Student: What is the target?

Tutor: It is a bacterial protein of the 2'-5' RNA ligase family, and the design is an 80-residue minibinder.

Student: Here is the target sequence: MNIRIQLSLFVPAHQRDLVEPVRRLLDPVQASLIPAHVTLCREDELVNLTSIELAARLGATEATPLKLVFGAPEVFQGHGVLLPCVGGAAEFQRLRRWVLGNISARSHPPHITLAHPRNPKADGNTPGNLDSLSSELEITFFEVSRIQQRAGLAWQVLEQFALGGAPHSDA

And this is the starting binder: SYQAARAEQETQDFLRFLQREDPDLAEEVAELVEEVGVEAFAEAIEALDNQLPEGGAEDGEEYFHQILELLEAKRAALAQ

Here is the predicted structure of the unmutated complex.
Amino acid sequence: MNIRIQLSLFVPAHQRDLVEPVRRLLDPVQASLIPAHVTLCREDELVNLTSIELAARLGATEATPLKLVFGAPEVFQGHGVLLPCVGGAAEFQRLRRWVLGNISARSHPPHITLAHPRNPKADGNTPGNLDSLSSELEITFFEVSRIQQRAGLAWQVLEQFALGGAPHSDA
Amino acid sequence: SYQAARAEQETQDFLRFLQREDPDLAEEVAELVEEVGVEAFAEAIEALDNQLPEGGAEDGEEYFHQILELLEAKRAALAQ
């Protein structure tokens, strides 16, 4: 059974309209498998960490909601389209190192993928419809999600951890 | 030549994208490309793309790993 586990930062619902229409146009297959996100930790980085250990580290973090600023789309001529991070990466890297328990953890640059390199025949793999993403996008991520994919199916959320969450609501 | 320049440009675009997605994998692929050449890299991408269904690969990360496997097989074949 091909099972993959990752930690992901999903674009919050109130900001999804900033990117999801472009993702659905450029890469409808991937958009059907996972919502817009920034990958915090990939499966190879998590291979020696249990779900209990991850929950303990994520519950003990002092991290607040993670504010990232993304620049103009970068297009790689049929090999992908992404939104690069131009602000907030240092806090992202601190959260990564905290979760992984490794001060030497490699600095993985945050980004939002709009189209993956996979089908050069797909109309969405061309740069035609990026005008709605013209400048800078500030997105605040309020939770880390532990997600699982089985056999190439849609990713499923197994568990979520609030960043800077209070024990109870102020509402 | 024009074809050689295009292959080099496409290789660099792929590696730049992969560097943003997965820097460790990008380094592995770059080292293999130096061993087997950009033409072998372009062949690997074309071979994989020709096998993909109309909607493309289900998983962009798996696509990158399949490229790595094809390059490793090419390196092994050159050593024969």
């Amino acid at each position: 059974m091909n099972i993959r586990i990752q930690l992901s930062l999903f674009v919050p619902a109130h900001q999804r309209d900033l990117v999801e229409p472009v993702r659905r146009l450029l890469d409808p297959v991937q958009a059907s498998l996972i919502p817009a996100h920034v990958t915090l930790c990939r499966e190879d980085e998590l291979v020696n960490l249990t779900s209990i250990e991850l929950a303990a580290r994520l519950g003990a973090t002092e991290a607040t909601p993670l504010k990232l600023v993304f620049g103009a789309p970068e297009v790689f001529q049929g090999h992908g389209v992404l939104l690069p991070c131009v602000g907030g990466a240092a806090e992202f890297q601190r959260l990564r190192r905290w979760v992984l328990g490794n001060i030497s953890a490699r600095s993985h640059p945050p980004h939002i993928t709009l189209a993956h390199p996979r089908n050069p025949k797909a109309d969405g793999n061309t740069p035609g419809n990026l005008d709605s993403l013209s400048s800078e996008l500030e997105i605040t991520f309020f939770e880390v999600s532990r997600i699982q994919q089985r056999a190439g199916l849609a990713w499923q959320v197994l568990e979520q951890f609030a960043l800077g969450g209070a024990p109870h609501s102020d509402a | 030549s024009y074809q050689a320049a295009r292959a080099e440009q496409e290789t660099q675009d792929f590696l730049r994208f992969l560097q943003r997605e997965d820097p460790d994998l990008a380094e592995e692929v770059a080292e293999l490309v130096e061993e087997v050449g950009v033409e072998a890299f372009a062949e690997a991408i074309e071979a994989l793309d020709n096998q993909l269904p109309e909607g493309g690969a289900e998983d962009g990360e798996e696509y990158f790993h399949q490229i790595l496997e094809l390059l490793e097989a090419k390196r092994a074949a050159l050593a024969q």

Where is the site?

Tutor: It spans strands and loops of the target, including the stretches from E74 to P84 and R106 to P120, along with R4 and R42 to D44. The starting binder has no reliable pose. All structures and outcomes here come from computer models of the interface, and none is measured.

Student: The first round is E10->L, in the binder's first helix. With no settled pose, E10 has no known partner. What happens?

Tutor: The mutation is predicted to be tolerated, ranking about level with the start. L10 rests against target H79, but that brings no clear gain, and it is not kept.

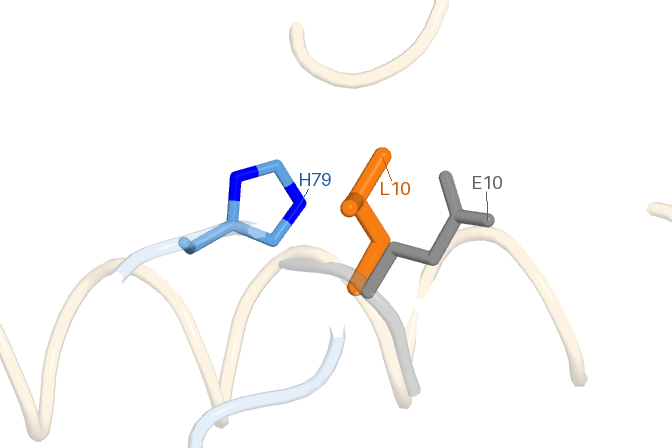
E10->L beside target H79, with the old side chain gray, the new one orange and target residues blue. Throughout, dashed lines are the polar contacts of just the one model drawn; the text counts only contacts that most of the models share.

Student: What about F17->H, in the same helix and also without known contacts?

Tutor: It ranks worse. The binder still lacks a dependable pose, so there are no contacts to explain why.

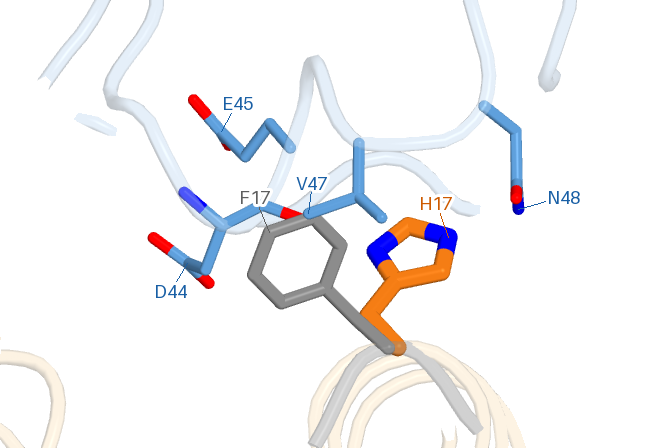
F17->H near target D44, E45, V47 and N48, with the old binder laid onto the new pose.

Student: And F17->N, from the same unplaced start?

Tutor: That is computed to be unfavorable too, again without a trustworthy pose. Both replacements are more polar than phenylalanine, which suggests that a hydrophobic ring is useful here. F17 stays.

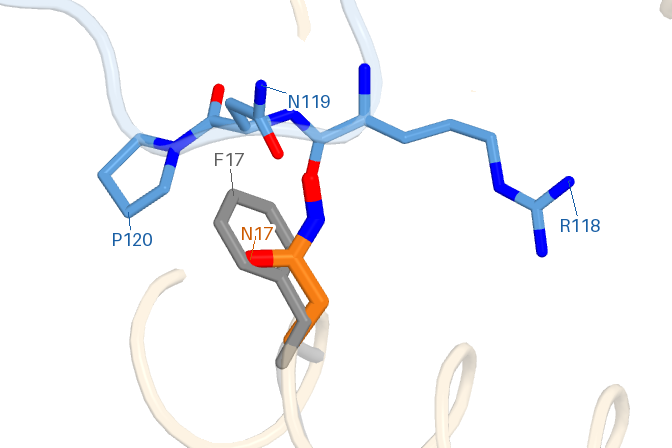
F17->N near target R118, N119 and P120, with the old binder laid onto the new pose.

Student: D13->N swaps an acid in the first helix for its amide. D13 has no assignable contacts either.

Tutor: This is predicted to be advantageous and becomes the parent sequence, the best so far, on which later mutations are made. N13 lies against target F76 and H79 and hydrogen bonds to Q77. A neutral amide is probably easier to bury beside those rings than a charged carboxylate.

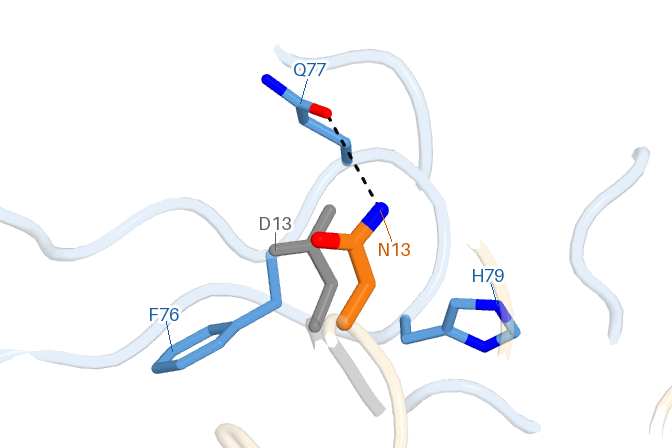
D13->N with target F76, Q77 and H79.

Student: In the fourth helix, binder Y63 leans on target P117 and R118. What does Y63->S do?

Tutor: It ranks far worse, and the pose is no longer reliable. An aromatic ring can cover a proline and the long stem of an arginine, whereas serine is probably too small to hold this loop.

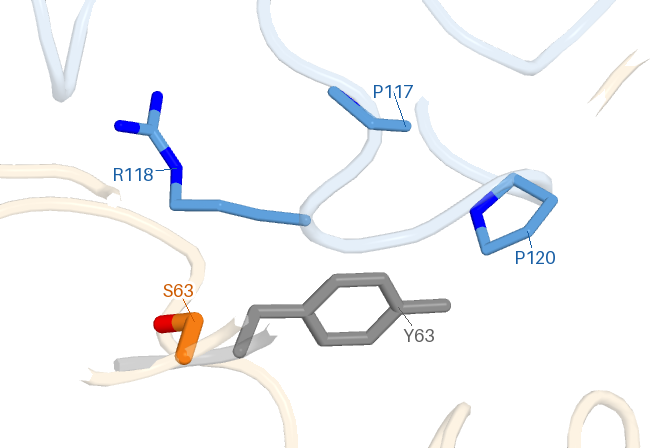
Y63->S with target P117, R118 and P120, the variant laid onto the earlier design's pose.

Student: G56, in a binder loop, only grazes target N119. How does G56->Y fare?

Tutor: The ranking is essentially unchanged. Y56 finds no lasting partner on the target, so the extra bulk seems to add nothing, and glycine remains.

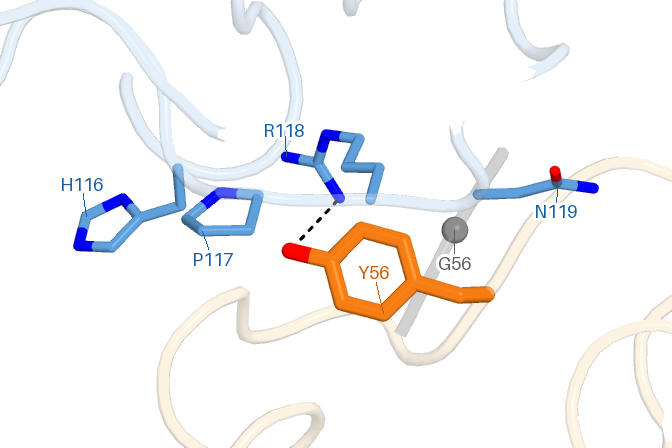
G56->Y near target H116, P117, R118 and N119.

Student: In that same loop, D59 forms a salt bridge with target R4. What about D59->T?

Tutor: The prediction is that it is damaging, and the pose becomes uncertain. Threonine has no charge to pair with R4, so the loss of that bridge is a plausible cause.

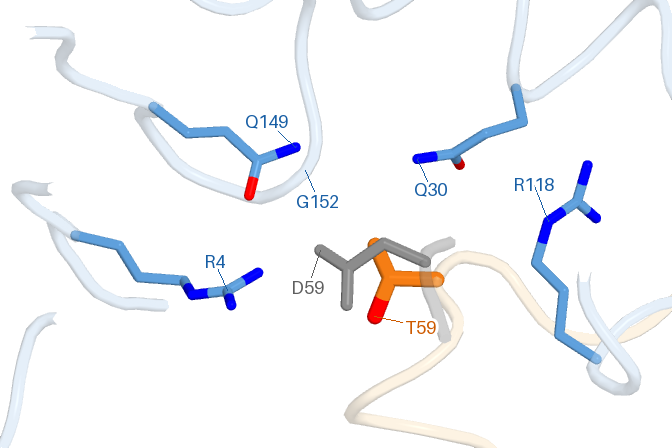
D59->T near target R4, R118, Q149 and G152.

Student: Back in the first helix, R20 makes a salt bridge with target E74 and touches L82. How does R20->F compare?

Tutor: It ranks far better and joins N13 in the parent sequence. F20 nestles among target F76, L82, P84, P109 and H111. This largely nonpolar pocket apparently gains more from a buried ring than the salt bridge was worth. Elsewhere, binder F17 reaches target T113 and the backbone at binder E58 hydrogen bonds to R118, though binder D22 comes near the like charge of target D44.

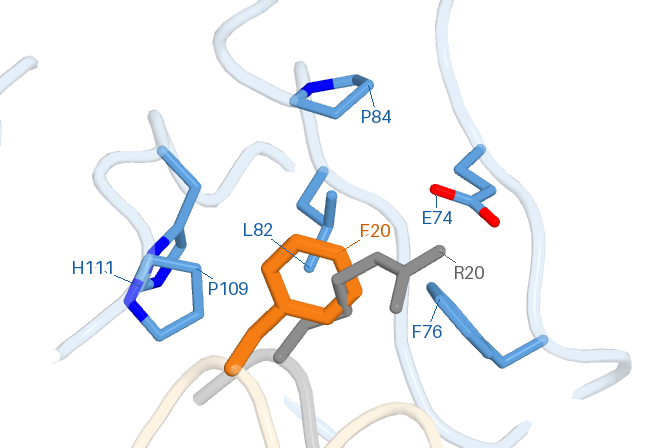
R20->F with target E74, F76, L82, P84, P109 and H111.

Student: D59 still pairs with target R4 in this parent sequence. What does D59->H give?

Tutor: An unfavorable result is computed. H59 hydrogen bonds to R4, but a mostly neutral histidine is probably a poor substitute for the charge pair. Binder E21 gains a salt bridge to target R42 while D22 loses its own, and F17 leaves T113.

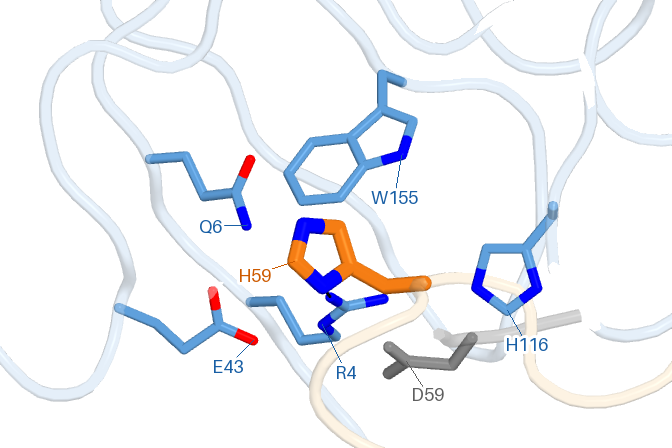
D59->H with target R4, E43, H116 and W155, the old binder laid onto the new pose.

Student: Binder E21, in the first helix, hydrogen bonds to target H111 and T113 and has a backbone hydrogen bond with R42. What follows from E21->T?

Tutor: It is predicted to be severely damaging. T21 has backbone hydrogen bonds with R42 and H108 and touches H111, but the bonds to H111 and T113 are gone. Neighboring F20 also slips from P109 and H111 toward E74. Threonine is likely too short to replace glutamate, and its branched shape suits a helix less well.

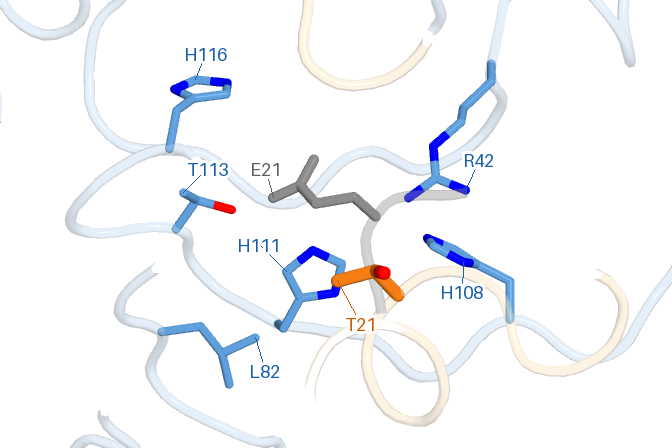
E21->T with target R42, H108, H111, T113 and H116.

Student: F14, in the same helix, sits against target H79. What does F14->Y change?

Tutor: The design ranks worse. Y14 only brushes H79, and both the F17 contact with T113 and the E58 backbone bond to R118 disappear. The added hydroxyl may fit poorly and nudge the binder out of position.

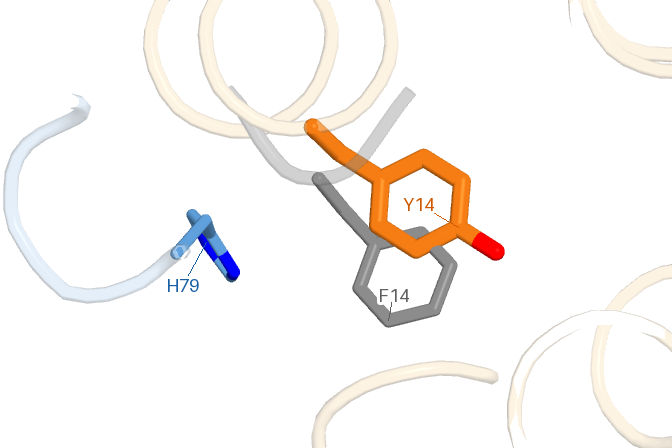
F14->Y beside target H79.

Student: And F20->N, where the ring contacts target F76, L82, P84, P109 and H111?

Tutor: That is computed to be unfavorable. N20 retains only L82 as a packing partner and adds a backbone hydrogen bond with H111. Both arginine and asparagine trail phenylalanine here, which supports the idea that the pocket prefers a large hydrophobic group.

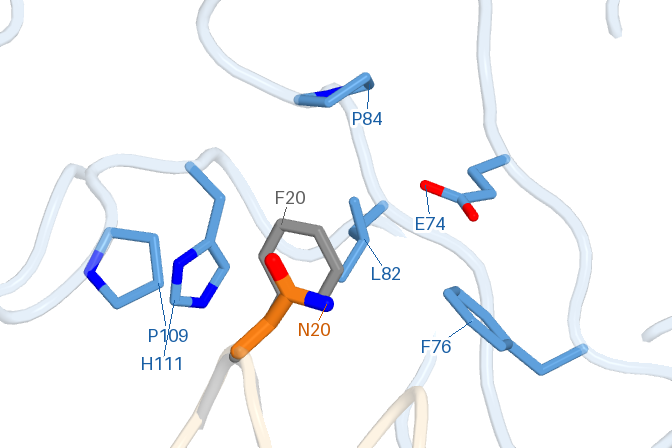
F20->N with target E74, F76, L82, P84, P109 and H111.

Student: The binder's loop residue E58 has a backbone hydrogen bond with target R118. What about E58->A?

Tutor: Alanine is predicted to be tolerated, with no real change in rank, and is not adopted. A58 makes only glancing contact with target V29, L33 and R118. The glutamate side chain seems to contribute little.

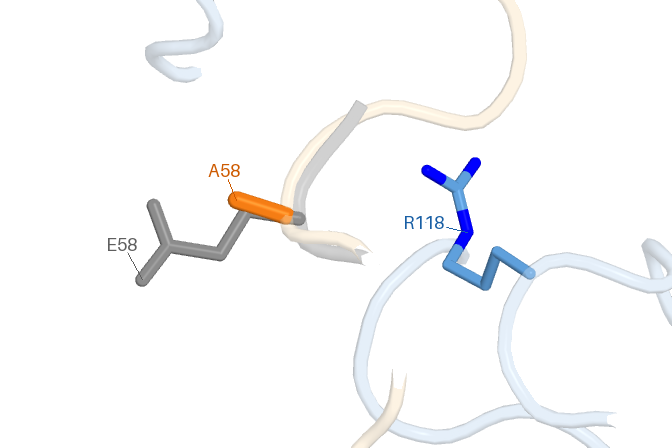
E58->A beside target R118.

Student: How about E58->Y, starting from the same backbone bond?

Tutor: This one ranks worse. Y58 scarcely reaches target D27 and V29. Meanwhile binder A57 loses its backbone bond to R118, F20 loses P84, and D24 loses R106. Since alanine is accepted, the trouble is probably the bulky ring shifting the pose.

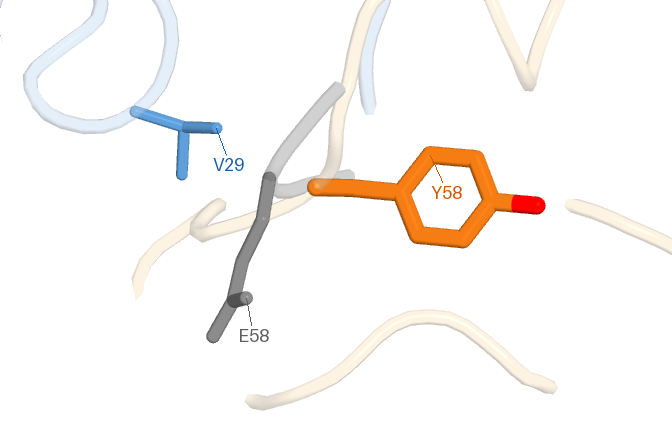
E58->Y near target V29, with the old binder laid onto the new pose.

Student: E61, in the fourth helix, lies against target R4, forms salt bridges with R4 and R42, and sits close to the acidic E43. What is the result of E61->Q?

Tutor: It is predicted to be strongly advantageous and enters the parent sequence. Q61 just skims target R42, E43 and D44. Binder E21 trades its hydrogen bonds with H111 and T113 for one with H116, and F17 leaves T113. In the loop, G55 gains a backbone bond to R118 and E58 meets G152. Relieving repulsion from E43 may let the binder settle better despite two lost salt bridges, though the contacts alone don't establish that.

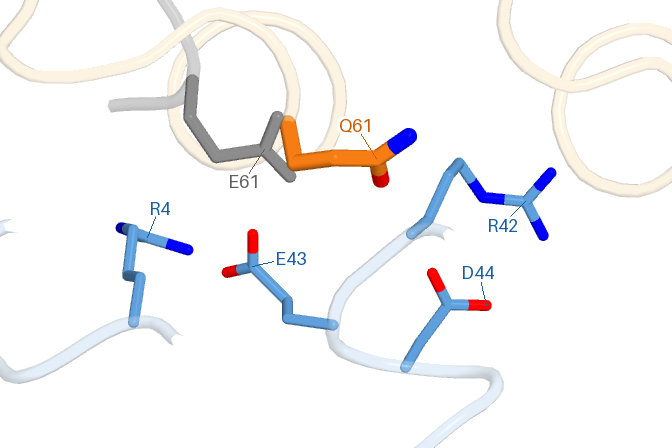
E61->Q with target R4, R42, E43 and D44.

Student: Binder D59 now rests on target R4 and forms a salt bridge with it, while also lying near E43. What does D59->I do?

Tutor: It ranks far worse. I59 moves onto target H116 and P117, giving up R4. Binder F17 and E21 lose their contacts with H116, and E21 turns to R42 and H111. All three replacements of D59 remove the negative charge and all rank worse, so pairing with R4 seems to outweigh any repulsion from E43.

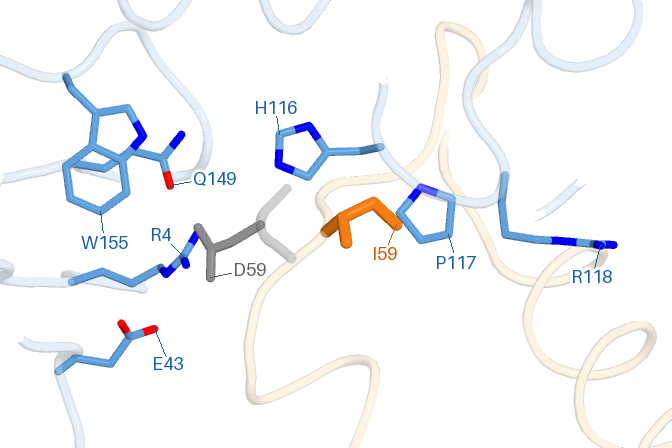
D59->I with target R4, E43, H116, P117 and R118.

Student: Which design comes out on top?

Tutor: The one carrying D13->N, R20->F and E61->Q. It ranks far better than the start, and its predicted interface is confident. Its sequence is: SYQAARAEQETQNFLRFLQFEDPDLAEEVAELVEEVGVEAFAEAIEALDNQLPEGGAEDGQEYFHQILELLEAKRAALAQ

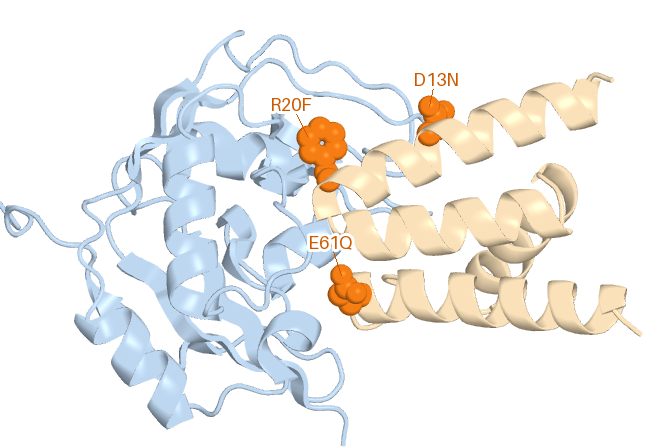
The final complex, with the target pale blue, the binder pale orange and side chains that differ from the start as orange spheres.

Student: So what does this target want from a binder?

Tutor: The predictions favor a helix presenting aromatic rings to the surface around target F76, H79 and L82. Binder F20 fills the pocket, F17 stretches from F76 to H116 and P117, and F14 covers H79. Beside them, position 13 does better as a neutral amide than as an acid, and position 21 favors a long glutamate that can reach a target histidine.

The target's P117 and R118 call for another ring, binder Y63, supported by F64 on H116 and P117 and by backbone hydrogen bonds from G55 and A57 to R118. Charge needs careful placement. The models favor aspartate at binder 59 to pair with target R4, but neutral glutamine at 61, beside target E43 and D44. Binder D22, D24, E27 and E62 also form salt bridges with target arginines, although no mutation tests their worth.

The predictions argue against smaller or more polar replacements at binder 17, 20 and 63, an added hydroxyl at 14, threonine at 21, a bulky ring at 58, and losing the acid at 59.